Researcher: What is the target?

Modeller: It is ribosomal RNA large subunit methyltransferase J, an enzyme that methylates bacterial ribosomal RNA.

Researcher: These are the sequences.

Target: MLSYRHSYHAGNHADVLKHIVLTLCIESLKEKEKPFLYLDTHSGAGRYLLRSEHAEKTGEYLSGINLLWQQSNIPELINTYISVLKRYNPFDELKYYPGSPLIAKQLLREQDKLNLTELHPTDYPLLKQEFSKDKRTKVLREDGFAQLKSKLPPQSRRGIVLIDPSYEMKDDYQKIPIVLLEAYKRFATGVYLIWYPVVSRTQTQKMINNIVSLGIKRISQFELAIKPDNNQKGLTASGMIVINPPWKLHEQMHTILPWLKTTLDVEKTGNFIIRELVSE

Starting minibinder: MKRRPLNPEEEEIAEKNAALDLRHAFQEYFGGLLDEEQFLRLLEKIKRDYDNPALFERVYGRVAPVMIALQ

Modelled complex:
Amino acid sequence: MLSYRHSYHAGNHADVLKHIVLTLCIESLKEKEKPFLYLDTHSGAGRYLLRSEHAEKTGEYLSGINLLWQQSNIPELINTYISVLKRYNPFDELKYYPGSPLIAKQLLREQDKLNLTELHPTDYPLLKQEFSKDKRTKVLREDGFAQLKSKLPPQSRRGIVLIDPSYEMKDDYQKIPIVLLEAYKRFATGVYLIWYPVVSRTQTQKMINNIVSLGIKRISQFELAIKPDNNQKGLTASGMIVINPPWKLHEQMHTILPWLKTTLDVEKTGNFIIRELVSE
Amino acid sequence: MKRRPLNPEEEEIAEKNAALDLRHAFQEYFGGLLDEEQFLRLLEKIKRDYDNPALFERVYGRVAPVMIALQ
């Protein structure tokens, strides 16, 4: 069953950035045999339908993943992401978009684990159904921020934590620095991925400043804008804050983020950011 | 749309994709976005897109009773 909000936004330019960063981090952790945990605080429904036959609304995927889907010269570092999407679209037409849990499902190894939380009464049963035969995965109908306290550190002491709330409630901006510090105290070596939209630049920057002020080291920012900040409708920019970025991630993003900007910023009015917010 | 043979994992994904298509079609029909003629045309399109009548019948048989009961 499809959430209206997720279907309209699925595969937009923000999802493209989020999921490429996610795949790069997953592939980096896979370089070692030791298992790791993927923990997703706001998992969603798992699978999204991109098209509507009645055409009353145009999905945001047309200005996102669709622009990559048509490229013949995809950078090698993006091939893992595209390969996962091709598995979900075996008839070549771009019709379905895998959310973060299904991307992780396809990339994680037999020894790796997934902890997925989703509180939404429509999305949770759909997500659980997607993983009903996957022995690596626990799907819980719980507050994803509470999972950070109860499920960290993983026994393997290796993991990726995705924090990707809807930001529909203003308190998400305020909660994220708080729950992040609590998670970090329990699991300081984890790779933390915090997705953020740019709806209000002031509000987003305030949250980023609060994260930087926590005393946590090794924090990076990767942002993509396809339009200038303004009052126009639609999402103009989004980004990923990454704590404990895998050692190649900055080099990889320097290679591919300019390409992503060129491909997705059709009007040539956007920008990108690659920034080390806190060193170590 | 041209079709190539699918391995077992790809077939499982295709079945879950078809289930998503069918649930969405039923939701639009019961939600009033489609009339009966539009709904039936959408079902035929889904059937043709997969070019696999056995898959379509199996998935439809699983999804349709659930969606009708939820109405």
């Amino acid at each position: 069953m499809l959430s209206y909000r997720h279907s309209y936004h699925a595969g937009n330019h923000a999802d493209v950035l989020k999921h490429i960063v996610l795949t790069l981090c997953i592939e980096s952790l896979k370089e070692k045999e030791k298992p790791f945990l993927y923990l997703d605080t706001h998992s969603g429904a798992g699978r999204y339908l991109l098209r509507s036959e009645h055409a009353e609304k145009t999905g945001e995927y047309l200005s996102g993943i669709n622009l990559l889907w048509q490229q013949s010269n995809i950078p090698e570092l993006i091939n893992t992401y595209i390969s996962v999407l091709k598995r979900y679209n075996p008839f070549d037409e771009l019709k379905y978009y895998p959310g973060s849990p299904l991307i992780a499902k396809q990339l994680l190894r037999e020894q790796d684990k997934l902890n997925l939380t989703e509180l939404h009464p429509t999305d949770y049963p759909l997500l659980k159904q997607e993983f009903s035969k996957d022995k690596r995965t626990k799907v819980l109908r719980e507050d994803g921020f509470a999972q950070l306290k109860s499920k960290l550190p993983p026994q393997s002491r290796r993991g990726i934590v995705l924090i990707d709330p809807s930001y529909e409630m203003k308190d998400d901006y305020q909660k994220i620095p708080i729950v992040l510090l609590e998670a970090y105290k329990r699991f300081a070596t984890g790779v933390y991925l915090i997705w953020y939209p740019v709806v209000s630049r002031t509000q987003t920057q305030k949250m980023i400043n609060n994260i930087v002020s926590l005393g946590i080291k090794r924090i990076s920012q990767f942002e993509l804008a396809i339009k200038p900040d303004n009052n126009q409708k639609g999402l103009t920019a989004s980004g990923m804050i990454v704590i404990n970025p895998p050692w190649k991630l900055h080099e990889q993003m320097h290679t591919i983020l300019p390409w992503l900007k060129t491909t997705l910023d059709v009007e040539k009015t956007g920008n990108f950011i690659i920034r080390e917010l806190v060193s170590e | 749309m041209k079709r190539r043979p699918l391995n077992p994992e790809e077939e499982e994904i295709a079945e879950k994709n078809a289930a998503l298509d069918l649930r969405h079609a039923f939701q639009e029909y019961f939600g009033g976005l489609l009339d009966e003629e539009q709904f039936l045309r959408l079902l035929e399109k889904i059937k043709r897109d997969y070019d696999n009548p056995a898959l379509f019948e199996r998935v439809y048989g699983r999804v349709a009773p659930v969606m009708i009961a939820l109405q």

Where is the site?

Modeller: It spans the target's strand residues R47, Y48, L49 and Y96, helix residues such as R87, Y88 and E130, and loops bearing E53, H54, F91 and K95. The binder meets it mainly with helix 1, helped by helix 2. Nothing here is measured in a lab: the structures are computed, and each effect is judged from the predicted interface.

Researcher: In helix 1, binder L20 packs against target R47, Y48, L49 and Y96. What does L20F do?

Modeller: Predicted affinity decreases sharply. The mutant cannot be placed reliably, so its contacts are unknown. A rigid ring may be too bulky for the space leucine fills.

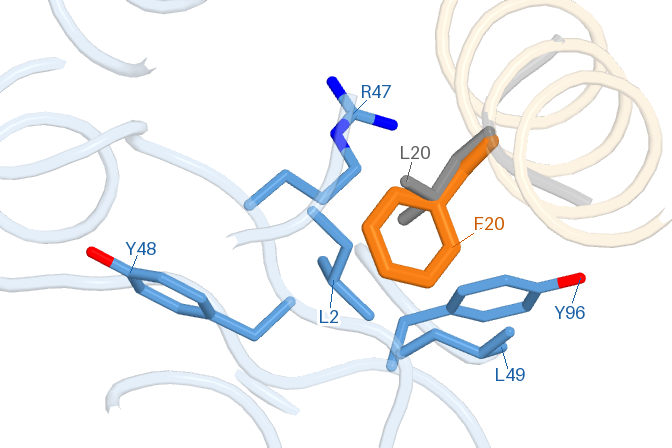
L20F, laid onto the parent's pose, is shown by target R47, Y48, L49 and Y96, with the old side chain gray, the new one orange and target residues blue. Only one of the repeated predictions is pictured each time, with dashes for its possible hydrogen bonds; the text goes by what most predictions agree on, which may be fewer bonds.

Researcher: Binder M1, in the opening loop, has no stable contact, while E28 in helix 1 hydrogen-bonds to target H54. What about M1Q/E28R?

Modeller: The pair is expected to reduce affinity. Its binding position is uncertain, and this mutant alone cannot separate the two edits.

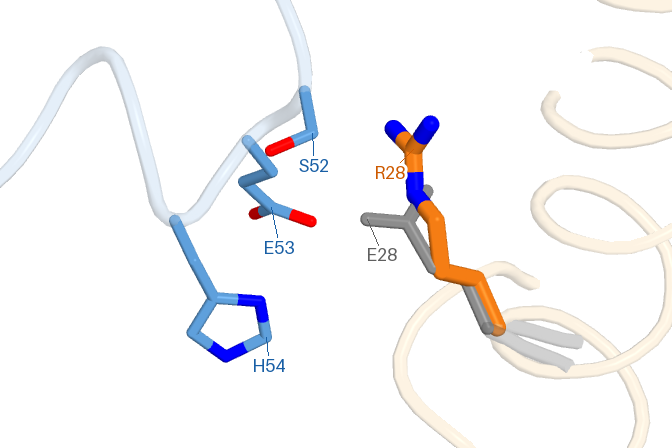
E28R is shown with target S52, E53 and H54.

Researcher: And E28R alone, replacing that same partner of target H54?

Modeller: Predicted affinity is much lower, again without a dependable pose. The arginine is enough to cause a loss, perhaps because a long, positive side chain suits this spot poorly.

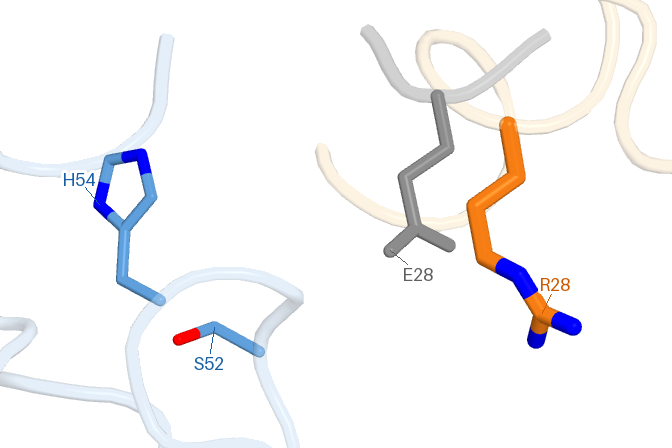
The single edit E28R appears beside target S52 and H54.

Researcher: Binder I13, in helix 1, rests on target R87 and Y88 and makes a backbone hydrogen bond to R47. How does I13D fare?

Modeller: Predicted affinity is about the same, so the parent sequence stays. The aspartate forms salt bridges with target R47 and R87 and still touches Y88, but lies near the negative E130. Binder K45 also loses target E53. The gains and losses may cancel.

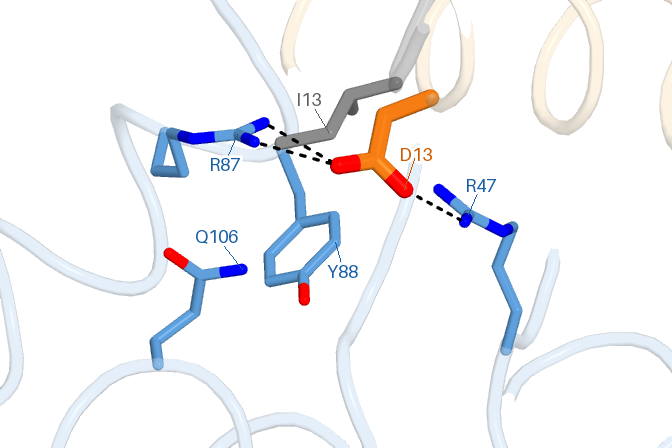
I13D is drawn among target R47, R87, Y88 and Q106.

Researcher: What if L20Y replaces the leucine lying against target R47, Y48, L49 and Y96?

Modeller: A large decrease in affinity is predicted, and no trustworthy pose emerges. Both aromatic replacements fare alike, which suggests the site cannot accommodate a ring, with or without a hydroxyl.

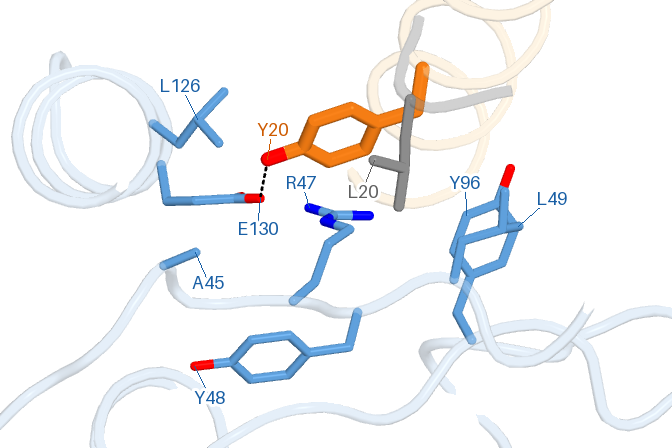
L20Y is shown with nearby target residues, including R47, Y48, L49 and Y96.

Researcher: K2E/I13Q changes a binder loop lysine with no lasting contact, plus the isoleucine against target R47, R87 and Y88. What happens?

Modeller: Predicted affinity decreases, and the placement is unreliable. Glutamine might offer neither isoleucine's packing nor aspartate's charge pairing, but K2E could also be responsible.

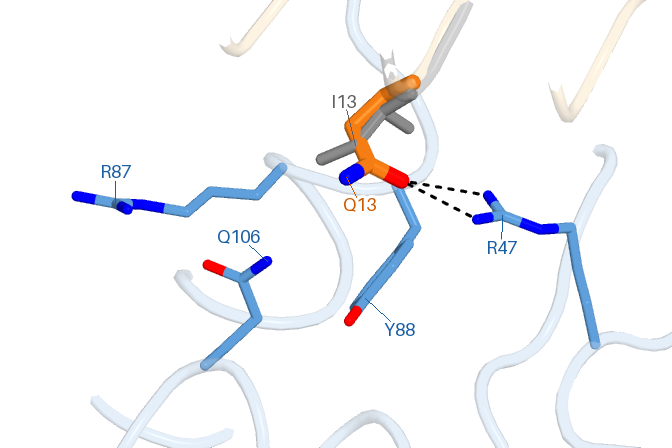
I13Q appears with target R47, R87, Y88 and Q106.

Researcher: In helix 2, binder Y50 hydrogen-bonds to target Y96. What follows from Y50F?

Modeller: Predicted affinity increases, and this mutant becomes the parent sequence. The phenylalanine only grazes target F91 and Y96, so the contacts do not readily explain the gain. The hydroxyl's bond may not have repaid the cost of shedding water.

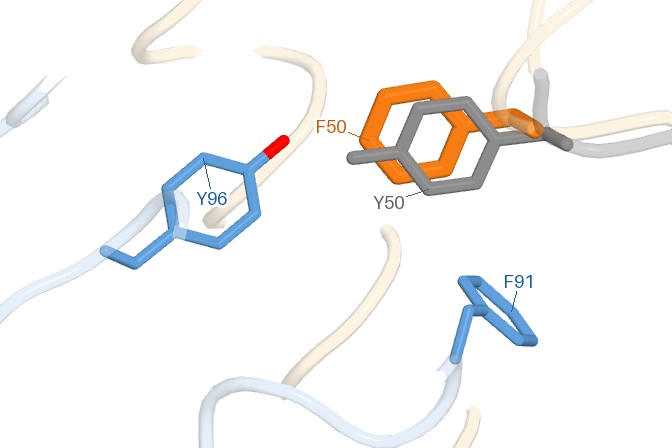
Y50F is shown beside target F91 and Y96.

Researcher: Binder K16, in helix 1, packs on target R47 and E130, hydrogen-bonds to the backbone of Q129 and E130, and sits near the positive K105. Binder E36, in helix 2, has no steady partner. What about K16M/E36R?

Modeller: Together they are expected to enhance affinity, and both are carried forward. The methionine lies against target R47, Q129 and E130, while the new arginine makes no consistent contact. Binder I13 gains packing on target R87, and binder E28 gains contact with target H54. Removing a repelling charge while keeping a long side chain could help, though neither edit is tested alone.

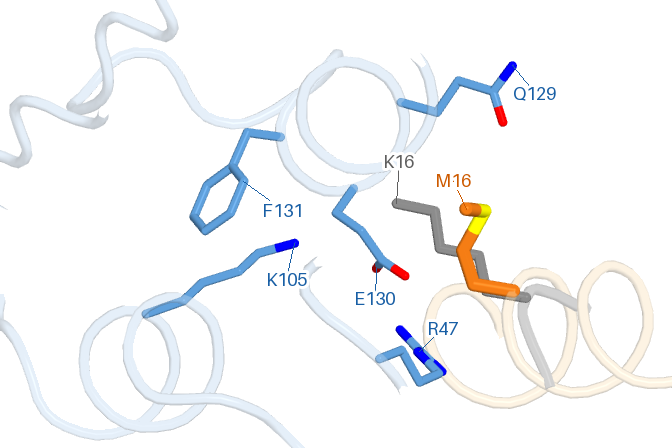
K16M is drawn with target R47, K105, Q129, E130 and F131.

Researcher: Binder A14, in helix 1, makes no regular contact with the target. What does A14V do?

Modeller: Predicted affinity is higher, so the edit joins the parent sequence. Valine reaches target F91, and binder F50 now packs there too. The extra methyl groups probably complete a small hydrophobic cluster around that ring.

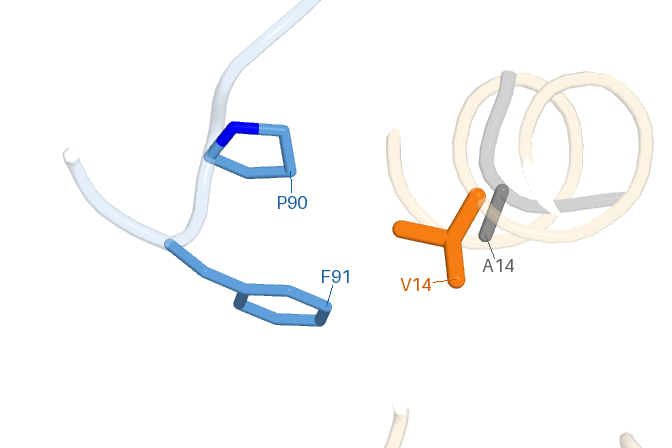
A14V appears next to target P90 and F91.

Researcher: Binder V14 now touches target F91, and binder M16 touches target R47, Q129 and E130. How does V14M/M16Q compare?

Modeller: Its predicted affinity is lower. Methionine at 14 contacts target P90 as well as F91, but glutamine at 16 keeps only R47. The lost packing may matter, as may a poorer fit at 14, and the two effects cannot be separated.

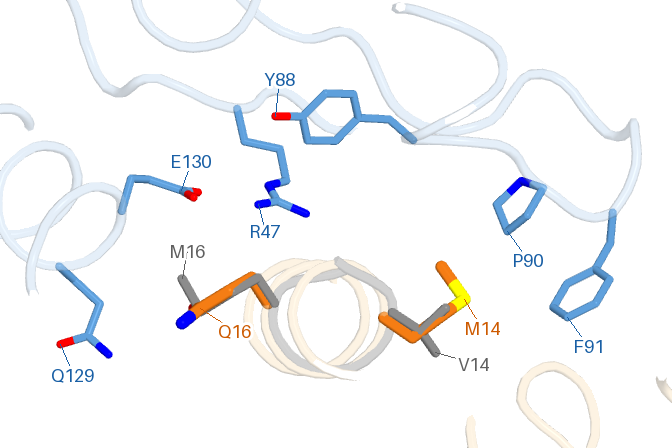
V14M and M16Q are shown with target R47, Y88, P90, F91, Q129 and E130.

Researcher: In the current parent sequence, E28 hydrogen-bonds to target S52. What about E28V?

Modeller: Predicted affinity barely changes, and the edit is not kept. Valine finds no steady partner, binder H24 takes up a hydrogen bond to target S52, and binder L42 loses target E53. The glutamate's bond appears replaceable.

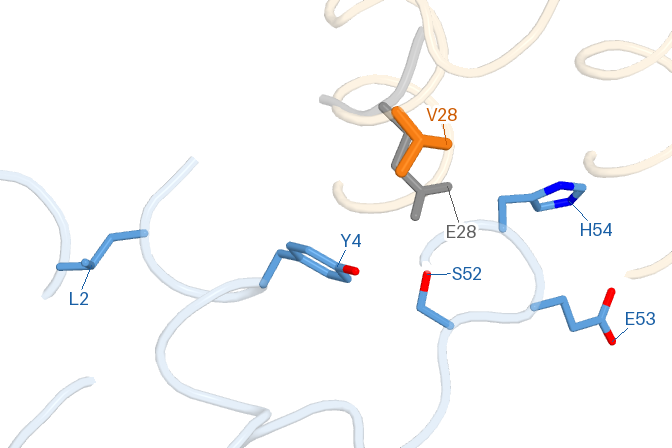
E28V is drawn near target L2, Y4, S52, E53 and H54.

Researcher: And E28L, in place of the same glutamate bonded to target S52?

Modeller: Affinity is expected to stay similar, so the parent sequence stands. Leucine packs on target L2, and binder H24 again bonds to target S52. With two neutral replacements tolerated, arginine's penalty on the earlier parent more likely reflects its charge or length than the loss of glutamate.

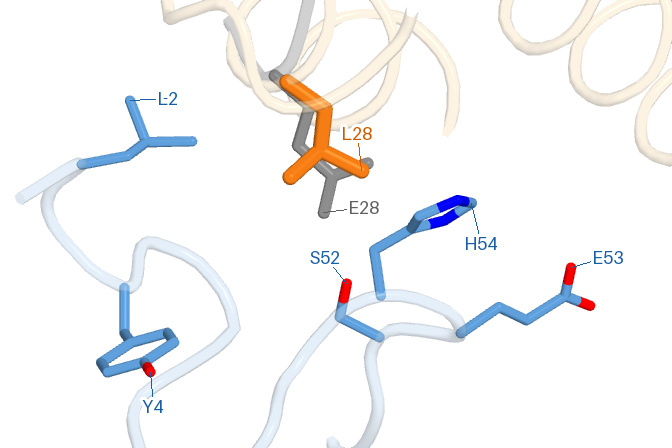
E28L is shown with target L2, Y4, S52, E53 and H54.

Researcher: Binder Q27, in helix 1, just brushes target L2. What is the effect of Q27V?

Modeller: There is no clear shift in predicted affinity, and glutamine stays. Valine makes no stable contact, so this peripheral position probably contributes little.

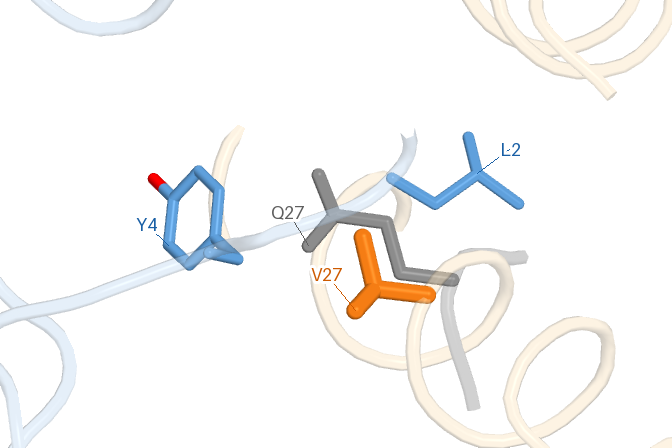
Q27V appears beside target L2 and Y4.

Researcher: What if V14F replaces the valine packed on target F91?

Modeller: That is expected to reduce affinity. The new ring still contacts target F91, but binder F50 no longer does, and binder D49 sits near the like charge of target E53. The larger side chain may crowd the cluster that valine fits.

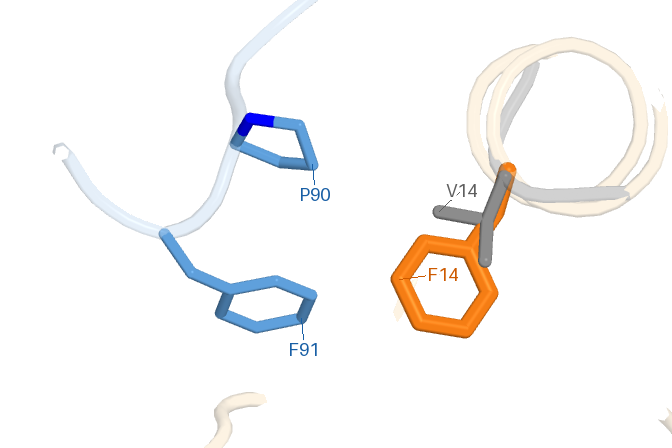
V14F is shown by target P90 and F91.

Researcher: Binder D21, in helix 1, forms a salt bridge with target K95, and both hydrogen-bonds to and packs on Y96. How does D21V do?

Modeller: Predicted affinity decreases. Valine touches target E53 and Y96 but can make neither polar bond. Helix 2's contacts change too: binder D49 loses its salt bridge to target K95, and binder F50 leaves target F91. The aspartate seems to anchor a network involving both helices.

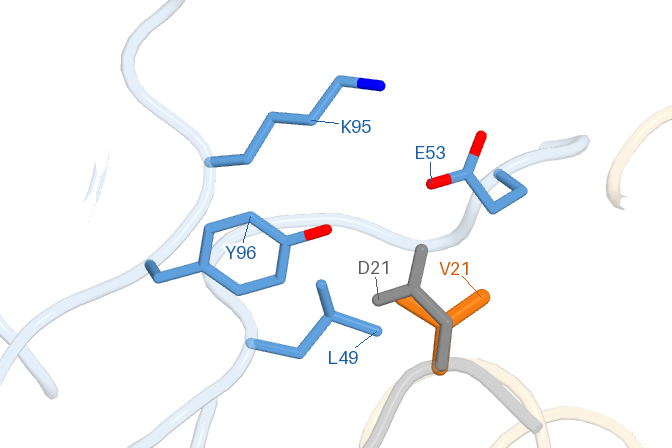
D21V is drawn with target L49, E53, K95 and Y96.

Researcher: D21L/E28K replaces the aspartate bonded to target K95 and Y96, and the glutamate bonded to target S52. What is the result?

Modeller: Predicted affinity is far lower. Leucine contacts only target L49, lysine has no settled partner, and binder L42 and K45 both lose target E53. Removing the polar bonds at 21 and adding a positive charge at 28 each echo earlier losses, but their shares are unknown.

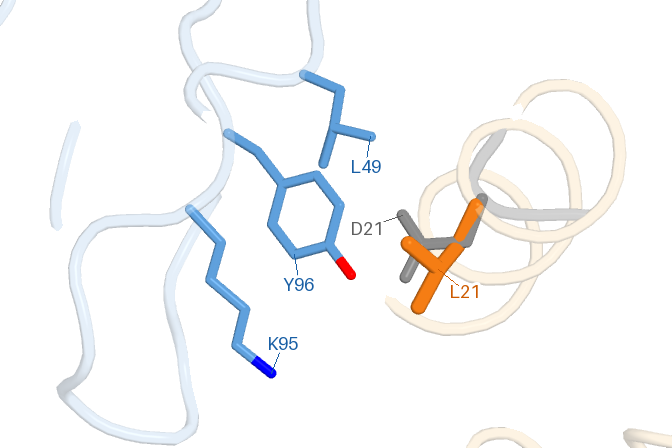
D21L appears with target L49, K95 and Y96.

Researcher: In helix 2, binder L42 packs against target E53. What about L42Q?

Modeller: Predicted affinity is essentially unchanged, and leucine is retained. Glutamine only skims target E53 and H54, suggesting that the original packing adds little.

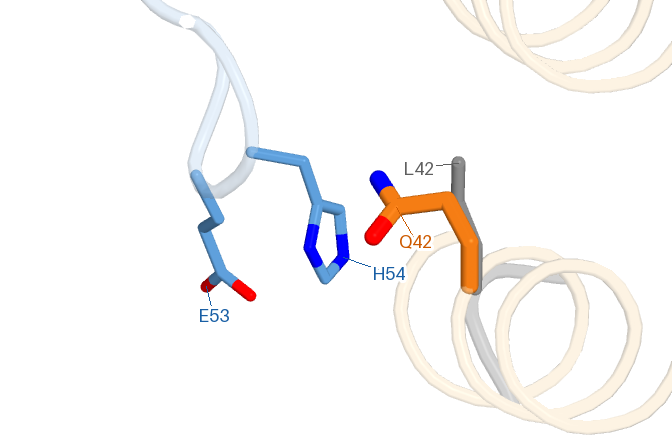
L42Q is shown beside target E53 and H54.

Researcher: Which design is best overall?

Modeller: It is the one carrying A14V/K16M/E36R/Y50F. Its predicted affinity is much higher than the starting design's, and its interface is modelled with confidence.

Final sequence: MKRRPLNPEEEEIVEMNAALDLRHAFQEYFGGLLDREQFLRLLEKIKRDFDNPALFERVYGRVAPVMIALQ

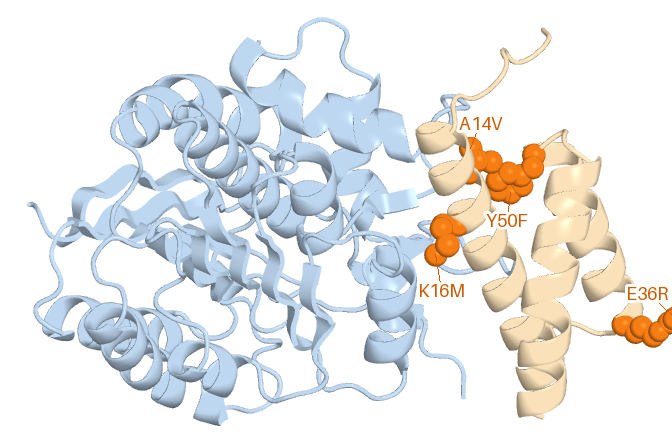
The final complex is shown with the target pale blue, the binder pale orange and the side chains that differ from the start as orange spheres.

Researcher: What does this target want from a binder?

Modeller: The predictions favor a closely fitted helix 1, with leucine at 20 against target R47, Y48 and L49, and aspartate at 21 bonded to target K95 and Y96. Around target F91, they favor a small branched side chain at binder 14 and phenylalanine over tyrosine at 50. Methionine at 16 appears to suit target R47, Q129 and E130, though its benefit is seen only alongside E36R.

Binder N17 hydrogen-bonds to target R47 and Y88, and binder K45 and D49 pair with target E53 and K95, but these positions are untested. Binder 13 accepts isoleucine or aspartate, 27 and 42 tolerate the swaps tried, and 28 accepts glutamate, valine or leucine. The predictions argue against aromatic rings at 14 or 20, hydrophobic replacements at 21, and arginine, or possibly any positive side chain, at 28.